# Tuning a minibinder against DprA

An arginine stands out on a helical face of DprA, a DNA-processing protein from a Vulcanimicrobiota bacterium. It shares that face with a tyrosine, a second arginine and several nonpolar side chains, and a 91-residue minibinder lies across them. A predicted score for the interface stands behind every verdict on binding here, so structures and outcomes alike are computed, not measured.

Target sequence (possibly one domain of the protein): MTLGVEKLFIRGELPSGGVAIIGSRTPPPSAARFAYSLASRLREPVIAGLALGIDAAAHRGSMVAGMPTVAFVGYGFGCTFPPEHAALEEAIVVSGGAIATLYPPETAVSDSALIERDRLQAEFARAVVLVCSEPNGGAMHTMRFASELGKPRFAVAPPAGSEDVAAWGGNRICIEEGATPLPFDVDAALAALSGSL

Starting binder: MKRYEVVSPELIEELKEMIRKLKELAKGLDYDPAAAVRPVKDEDGNEVLLIGAFIIPKDKDKVYFGTVLADDSEEAIEEVKELMKKLDKEV

Modelled complex:
Amino acid sequence: MTLGVEKLFIRGELPSGGVAIIGSRTPPPSAARFAYSLASRLREPVIAGLALGIDAAAHRGSMVAGMPTVAFVGYGFGCTFPPEHAALEEAIVVSGGAIATLYPPETAVSDSALIERDRLQAEFARAVVLVCSEPNGGAMHTMRFASELGKPRFAVAPPAGSEDVAAWGGNRICIEEGATPLPFDVDAALAALSGSL
Amino acid sequence: MKRYEVVSPELIEELKEMIRKLKELAKGLDYDPAAAVRPVKDEDGNEVLLIGAFIIPKDKDKVYFGTVLADDSEEAIEEVKELMKKLDKEV
């Protein structure tokens, strides 16, 4: 499968690949800060979907590091979703990254488009990192696609004392299903990611 | 057609001052400064210089940023100074 050149609409400069950093739209603050810090030190293009929460933190971290970041989105240009991220969408392009979509301009977001976008993220990425997710959260689609595609998958190990917190339930599922656990510590997580090359 | 070929030493010094000011503006806040300097094409296809200055929150959604699009070093210097004045008022 190739990224559909005929169907892929791009603003900015699309890098050759990168690491997807994904998760909940309503993360615990500590998870959002982890995603930001990890992205700021990763030294590879960061891939995410411009969504609230983990996606936004990952994009911001990448921009701080001076690395290009790519947002794959489920809408056409002119229909930014969420509307709160119009400034982030533009900042990504200004910083040397890209916004990419399968949908022609003026196409409104839909649930099916977001799932199809999640597949593109997994296809484009060389590895996928789940920071936090509930068992039925949207990021679980991307983790499933990554598994189907044979892409390396990582999930942050839930922090001590959070074993029954729903925000980390998706992480437990992914680890049980074979995703490599990452320590909930940026230095240790970076070391583990480098060791898995 | 290229309109912008060489970044002058004076512009380099202004960009360094911009970065210093961004660091100072972010100091005492839970924010990080960032900058981008890149050649891009304008609407007419001419090569111009894009300068971006960013104040990026570590754990909030709102990003503060501004841009300069300039086709020579002297213009870029003046516009960077104006950009920094605007950011100083917003942050």

The arginine is the target's Arg60, which meets the binder's second strand and the loop after it. The binder's first strand reaches target Tyr36, Val64 and the backbone around Val94, while its third lies along the helix carrying target Ala91.

Each design is compared with the baseline, the best design so far. Mutations always refer to the binder.

## S73K

What happens when a loop serine becomes lysine?

Result: The design scores far above the starting binder, and S73K enters the baseline. Neither residue keeps a steady contact with the target. Elsewhere, binder Ala36 now packs against target Ser95, and binder Asp61 touches target Ala56 and hydrogen-bonds to His85. The effect appears indirect, and the contacts do not reveal its cause.

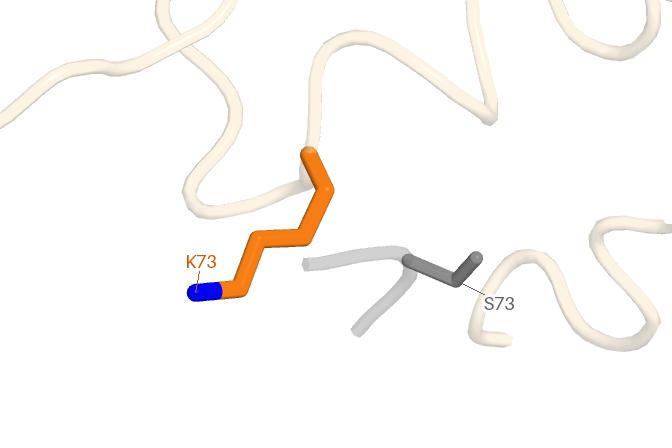
S73K with the old binder overlaid on the new pose, old side chain gray and new orange; target residues, blue in close-ups, are too distant to appear. Each close-up shows one of several predicted models, with close polar atoms joined by dashes; the text counts only contacts that most of the models share.

## V63Y

How does tyrosine fare in place of a loop valine?

Result: The modelled interaction gets much weaker. Binder Val63 packs against target Arg60 and Leu88, whereas the tyrosine design has no reliable docked position. The large ring probably overfills a space suited to a compact side chain.

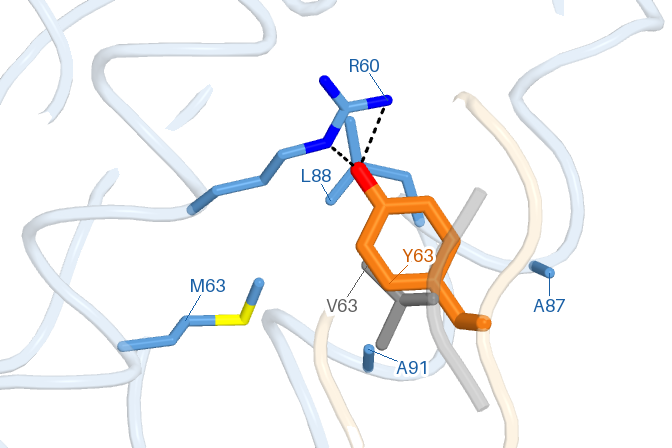
V63Y beside target Arg60, Met63, Ala87, Leu88 and Ala91.

## F54Y and F65V

What if one strand phenylalanine becomes tyrosine and another valine?

Result: The pair is predicted to be strongly deleterious. In the baseline, binder Phe54 covers target Ala91, Val94 and Ser95, and binder Phe65 covers Glu90, Ala91 and Val94. The new design cannot be placed with confidence. Burying a hydroxyl or losing a ring could each disrupt this largely nonpolar patch.

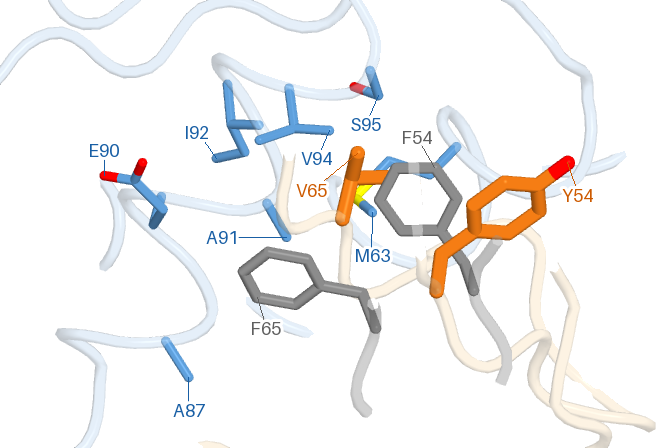
F54Y and F65V overlaid on the baseline pose near target Glu90, Ala91, Val94 and Ser95.

## G52K and I56L

What do a lysine and a leucine do in the second strand?

Result: This design scores far below the baseline, and its docking is uncertain. Binder Gly52 only grazes target Val94, while binder Ile56 nestles among target Tyr36, Arg60, Met63 and Val64. Lysine may crowd the surface, or leucine's different branching may fit poorly; the two effects cannot be separated.

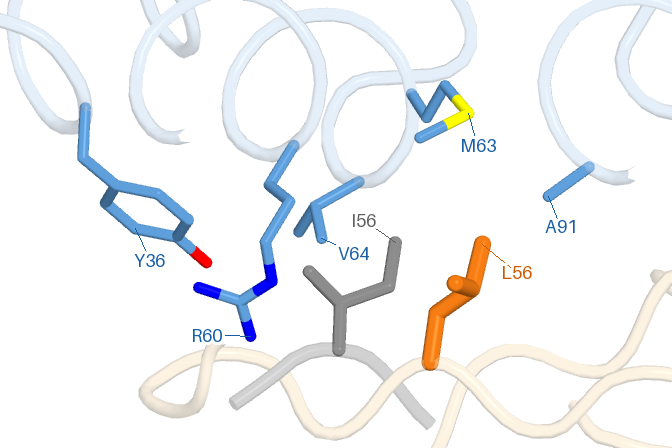
I56L among target Tyr36, Arg60, Met63 and Val64.

## D61A and F65L

How does the binder respond to alanine in a loop and leucine in the third strand?

Result: Together they are predicted to be very harmful, leaving no trustworthy pose. Binder Asp61 has a salt bridge to target Arg60 and a hydrogen bond to His85, and alanine's side chain can make neither. Leucine also replaces the flat ring lying over target Ala91 and Val94. Either loss could matter.

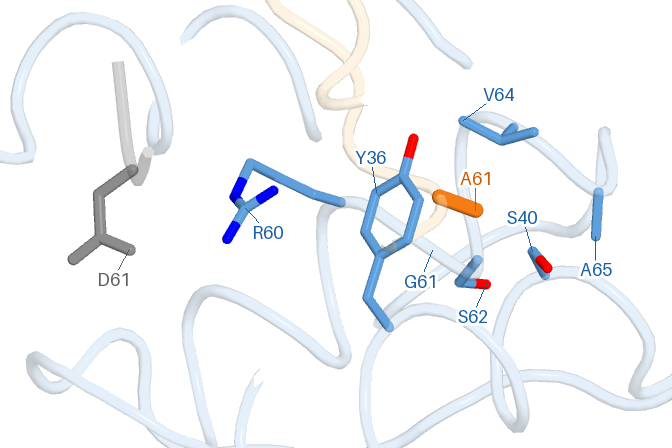
D61A overlaid on the baseline pose, with target Tyr36, Arg60 and Val64.

## R38M and F54L

What follows from placing methionine in the first strand and leucine in the second?

Result: The modelled interaction weakens sharply, and no convincing complex emerges. Binder Arg38 hydrogen-bonds to the backbone of target Val93 and Val94 and rests against Gly96. Methionine lacks the donors for those bonds, and leucine may cover the neighbouring patch less well than binder Phe54.

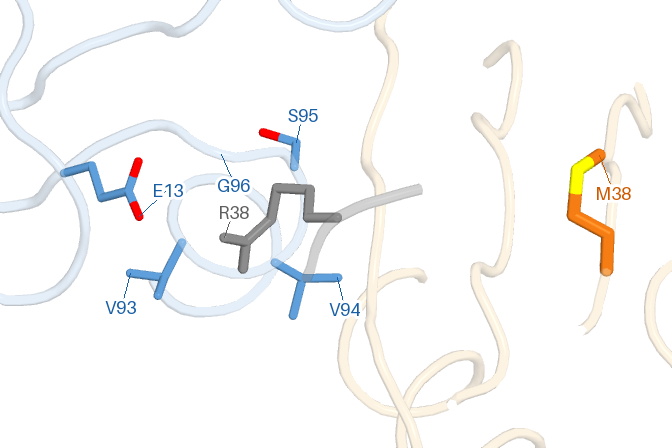
R38M overlaid on the baseline pose near target Val93, Val94, Ser95 and Gly96.

## K60L and K81Y

What if a loop lysine becomes leucine and a helix lysine becomes tyrosine?

Result: The design scores well below the baseline. Binder Leu60 keeps the backbone hydrogen bond to target Arg60 and adds packing against Arg33 and Tyr36, while position 81 stays out of steady contact. However, binder Arg38 loses its bond to the target's Val94 backbone and its contact with Gly96, and binder Lys58 loses its backbone bond to target Arg60. The added packing may come at the expense of the wider fit.

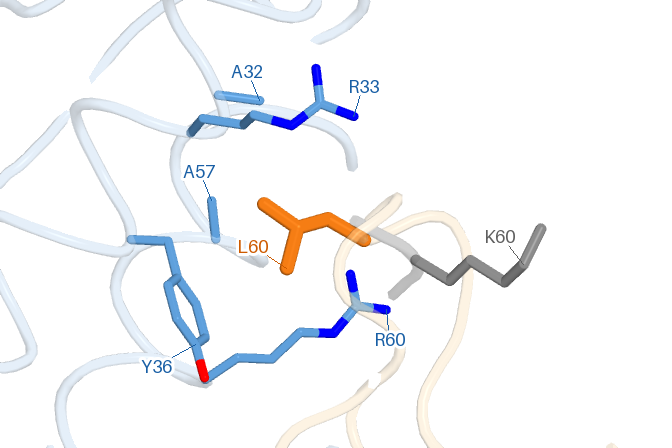
K60L beside target Arg33, Tyr36 and Arg60.

## F54N and I56L

How do asparagine and leucine fare in the second strand?

Result: A large drop puts this design below the baseline, with no dependable pose. Asparagine is small and polar, an unlikely substitute for a ring against target Ala91 and Val94. Leucine again alters the shape offered to target Tyr36 and Met63, but its own contribution remains unknown.

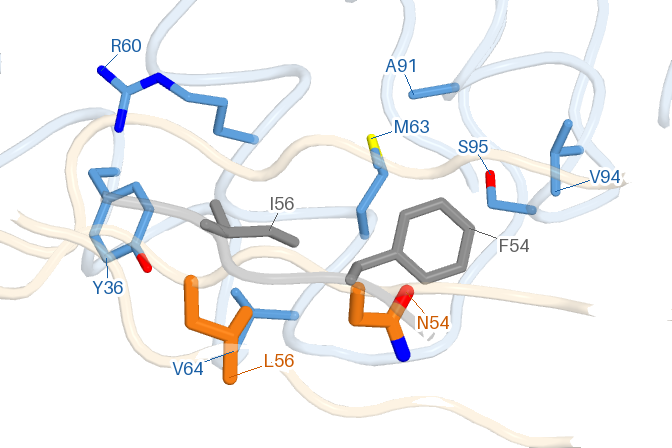
F54N and I56L overlaid on the baseline pose, with target Tyr36, Met63, Ala91 and Val94.

## D32E and P57M

What happens when an aspartate lengthens and a proline becomes methionine?

Result: The combination is predicted to be highly deleterious, and the binder's placement becomes unclear. In the baseline, binder Asp32 hydrogen-bonds to target Tyr36 and touches Val64, while the backbone of binder Pro57 bonds to target Arg60. Glutamate may overreach the tyrosine, or removing proline may loosen the backbone.

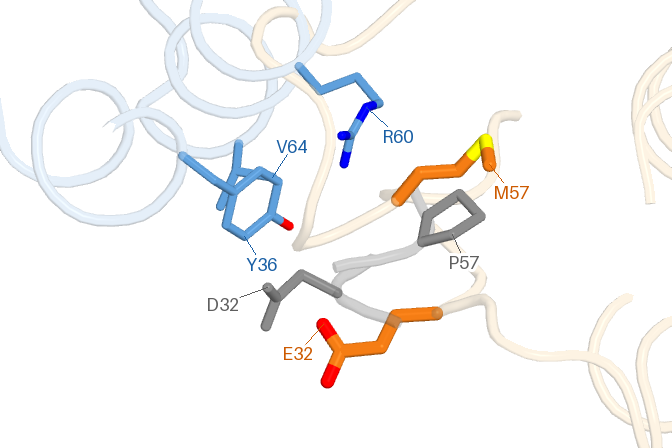
D32E and P57M overlaid on the baseline pose near target Tyr36, Arg60 and Val64.

## L25E and K60E

What is the effect of glutamates in the first helix and a loop?

Result: The pair is predicted to be roughly neutral, so the baseline stands. Position 25 has no steady target contact, and binder Glu60 retains the backbone bond to target Arg60. Binder Asp59 gains a salt bridge to target Arg33, and binder Lys23 and Ile56 gain hydrogen bonds to target Val64 and Tyr36, respectively. Binder Arg38 loosens its hold on target Val94 and Gly96, and binder Asp61 leaves target Ala56. The gains and losses may cancel.

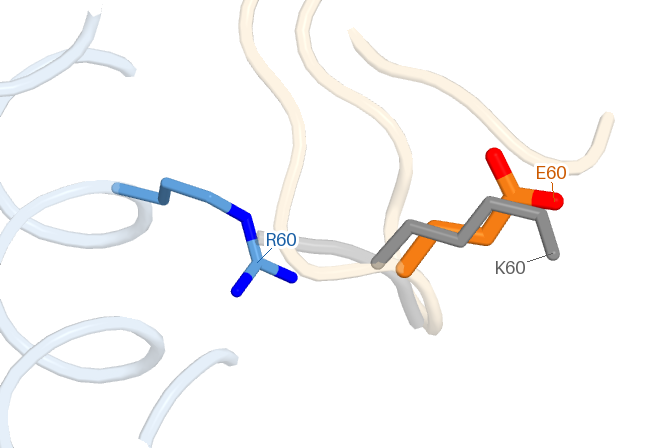
K60E next to target Arg60.

## A34G and I56Q

How do glycine in the first strand and glutamine in the second fare?

Result: The modelled interaction becomes far weaker, with no well-defined docking. Binder Ala34 only brushes target Met63 and Val64, but glycine could destabilize its strand. Glutamine puts a polar amide where binder Ile56 packs against those same nonpolar residues, another plausible cost.

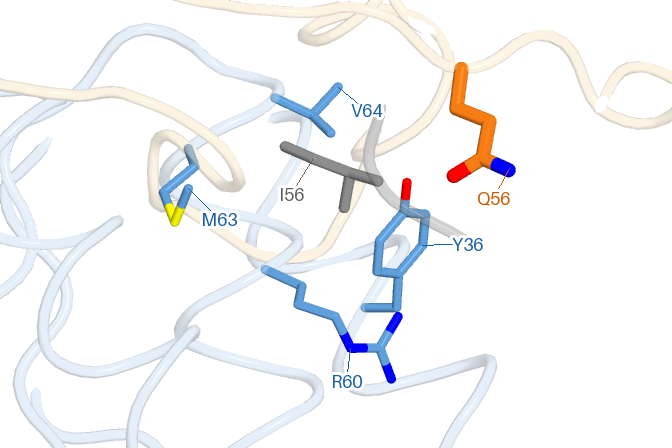
I56Q overlaid on the baseline pose among target Tyr36, Arg60, Met63 and Val64.

## I55V and K60E

What happens when the loop glutamate accompanies a valine in the second strand?

Result: This design scores above the baseline, and both mutations are carried forward alongside S73K. Position 55 makes no steady target contact, and binder Glu60 keeps the backbone bond to target Arg60. Binder Asp30 and Asp59 regain the starting design's salt bridges to target Arg33, and binder Val63 reaches target Ala91. Meanwhile, binder Lys58 loses its backbone bond to target Arg60, and binder Asp61 loses its salt bridge to that arginine and its contact with Ala56.

A more acidic loop plausibly suits the target's arginines. Still, K60E brings no net gain when paired with L25E, so neither mutation here earns sole credit.

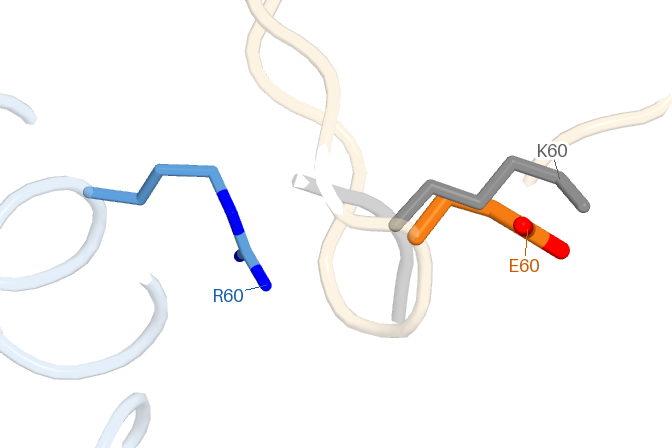
K60E alongside target Arg60.

## D32V

What does valine do in place of the first strand's aspartate?

Result: D32V is predicted to be very harmful. Valine still packs against target Val64 but cannot hydrogen-bond to Tyr36. Binder Asp30 also loses its salt bridge to target Arg33, and binder Asp61 its packing on His85, although binder Phe54 gains contact with target Met63. This lone mutation suggests that the bond to the tyrosine helps position the binder.

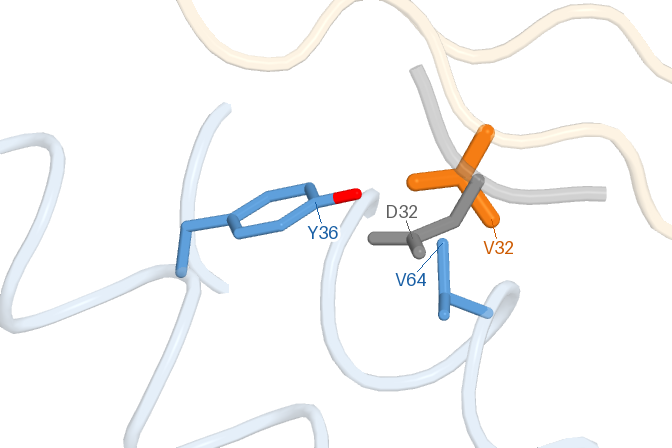
D32V beside target Tyr36 and Val64.

## I56V and E60R

What if the strand isoleucine shortens and the loop glutamate becomes arginine?

Result: The modelled interaction gets weaker. Binder Val56 still touches target Tyr36, Arg60 and Val64 but no longer reaches Met63. The binder's new arginine keeps the backbone bond to target Arg60, and binder Asp61 regains its salt bridge there, yet binder Asp30, Lys58 and Asp59 lose their interactions with target Arg33. Thinner packing and added positive charge may both contribute.

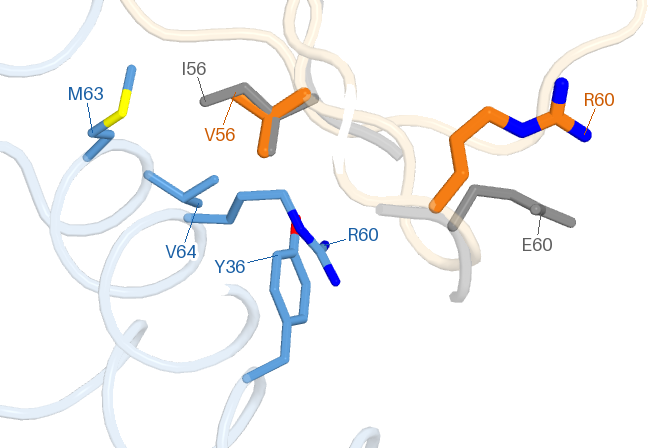
I56V and E60R with target Tyr36, Arg60, Met63 and Val64.

## A36S and F65E

How do serine in the first strand and glutamate in the third fare?

Result: The design falls far below the baseline in score and cannot be docked reliably. Binder Ala36 packs against target Ser95, and binder Phe65 against target Glu90 and Ala91. Both positions become polar, and the new glutamate may be repelled by target Glu90.

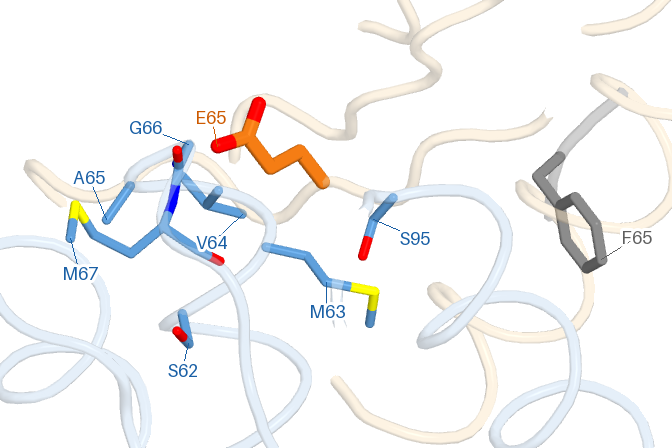
F65E overlaid on the baseline pose, with target Met63, Val64 and Ser95.

## D61R

What follows from reversing the charge of a loop aspartate?

Result: The mutation is predicted to be strongly deleterious. Binder Asp61 packs against and hydrogen-bonds to target His85, whereas arginine touches target Leu52 instead. Binder Val63 also loses contact with target Ala87 and Ala91. A long, positive side chain near target Arg60 probably displaces the loop.

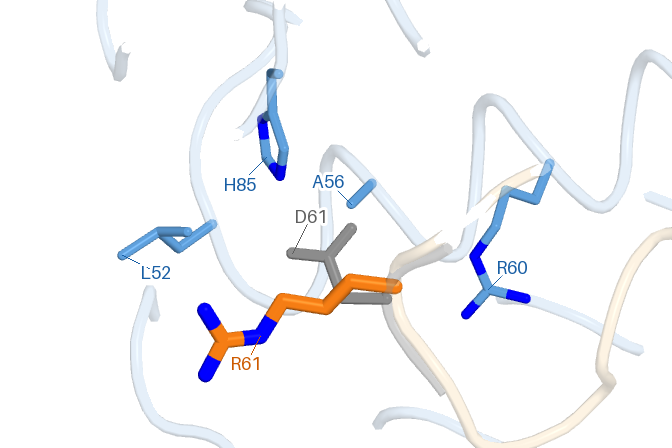
D61R near target Leu52, Ala56, Arg60 and His85.

## What this target wants

The best design carries S73K, I55V and K60E. It scores far above the start and has a confidently predicted interface.

Final sequence: MKRYEVVSPELIEELKEMIRKLKELAKGLDYDPAAAVRPVKDEDGNEVLLIGAFVIPKDEDKVYFGTVLADDKEEAIEEVKELMKKLDKEV

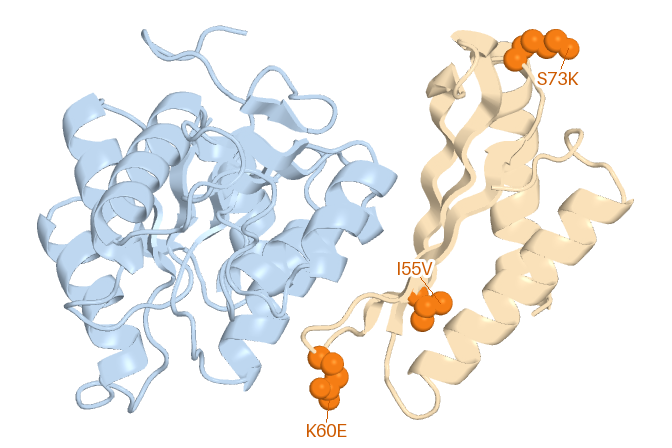
The final complex, with the target pale blue, the binder pale orange and side chains that differ from the start as orange spheres.

The predictions favor a closely fitted nonpolar centre. Binder Ile56 sits among target Tyr36, Arg60, Met63 and Val64, while binder Phe54 and Phe65 flank target Ala91, with compact Val63 nearby. Every design that replaces these residues scores lower, although only Val63 is changed alone.

Around that centre, they favor short acids: binder Asp32 for target Tyr36, Asp61 for His85, and Asp30 and Asp59 for Arg33. Binder Arg38 supplies hydrogen bonds to the target backbone at Val93 and Val94. Binder positions 57 and 60 engage target Arg60 through their backbones, and glutamate at 60 appears in the best design. Lysine at binder position 73 is favored for reasons the contacts leave open.

The predictions argue most directly against a bulky ring at binder position 63, a nonpolar residue at 32 and a positive charge at 61. With less certainty, they also discourage smaller or more polar side chains at 54, 56 and 65.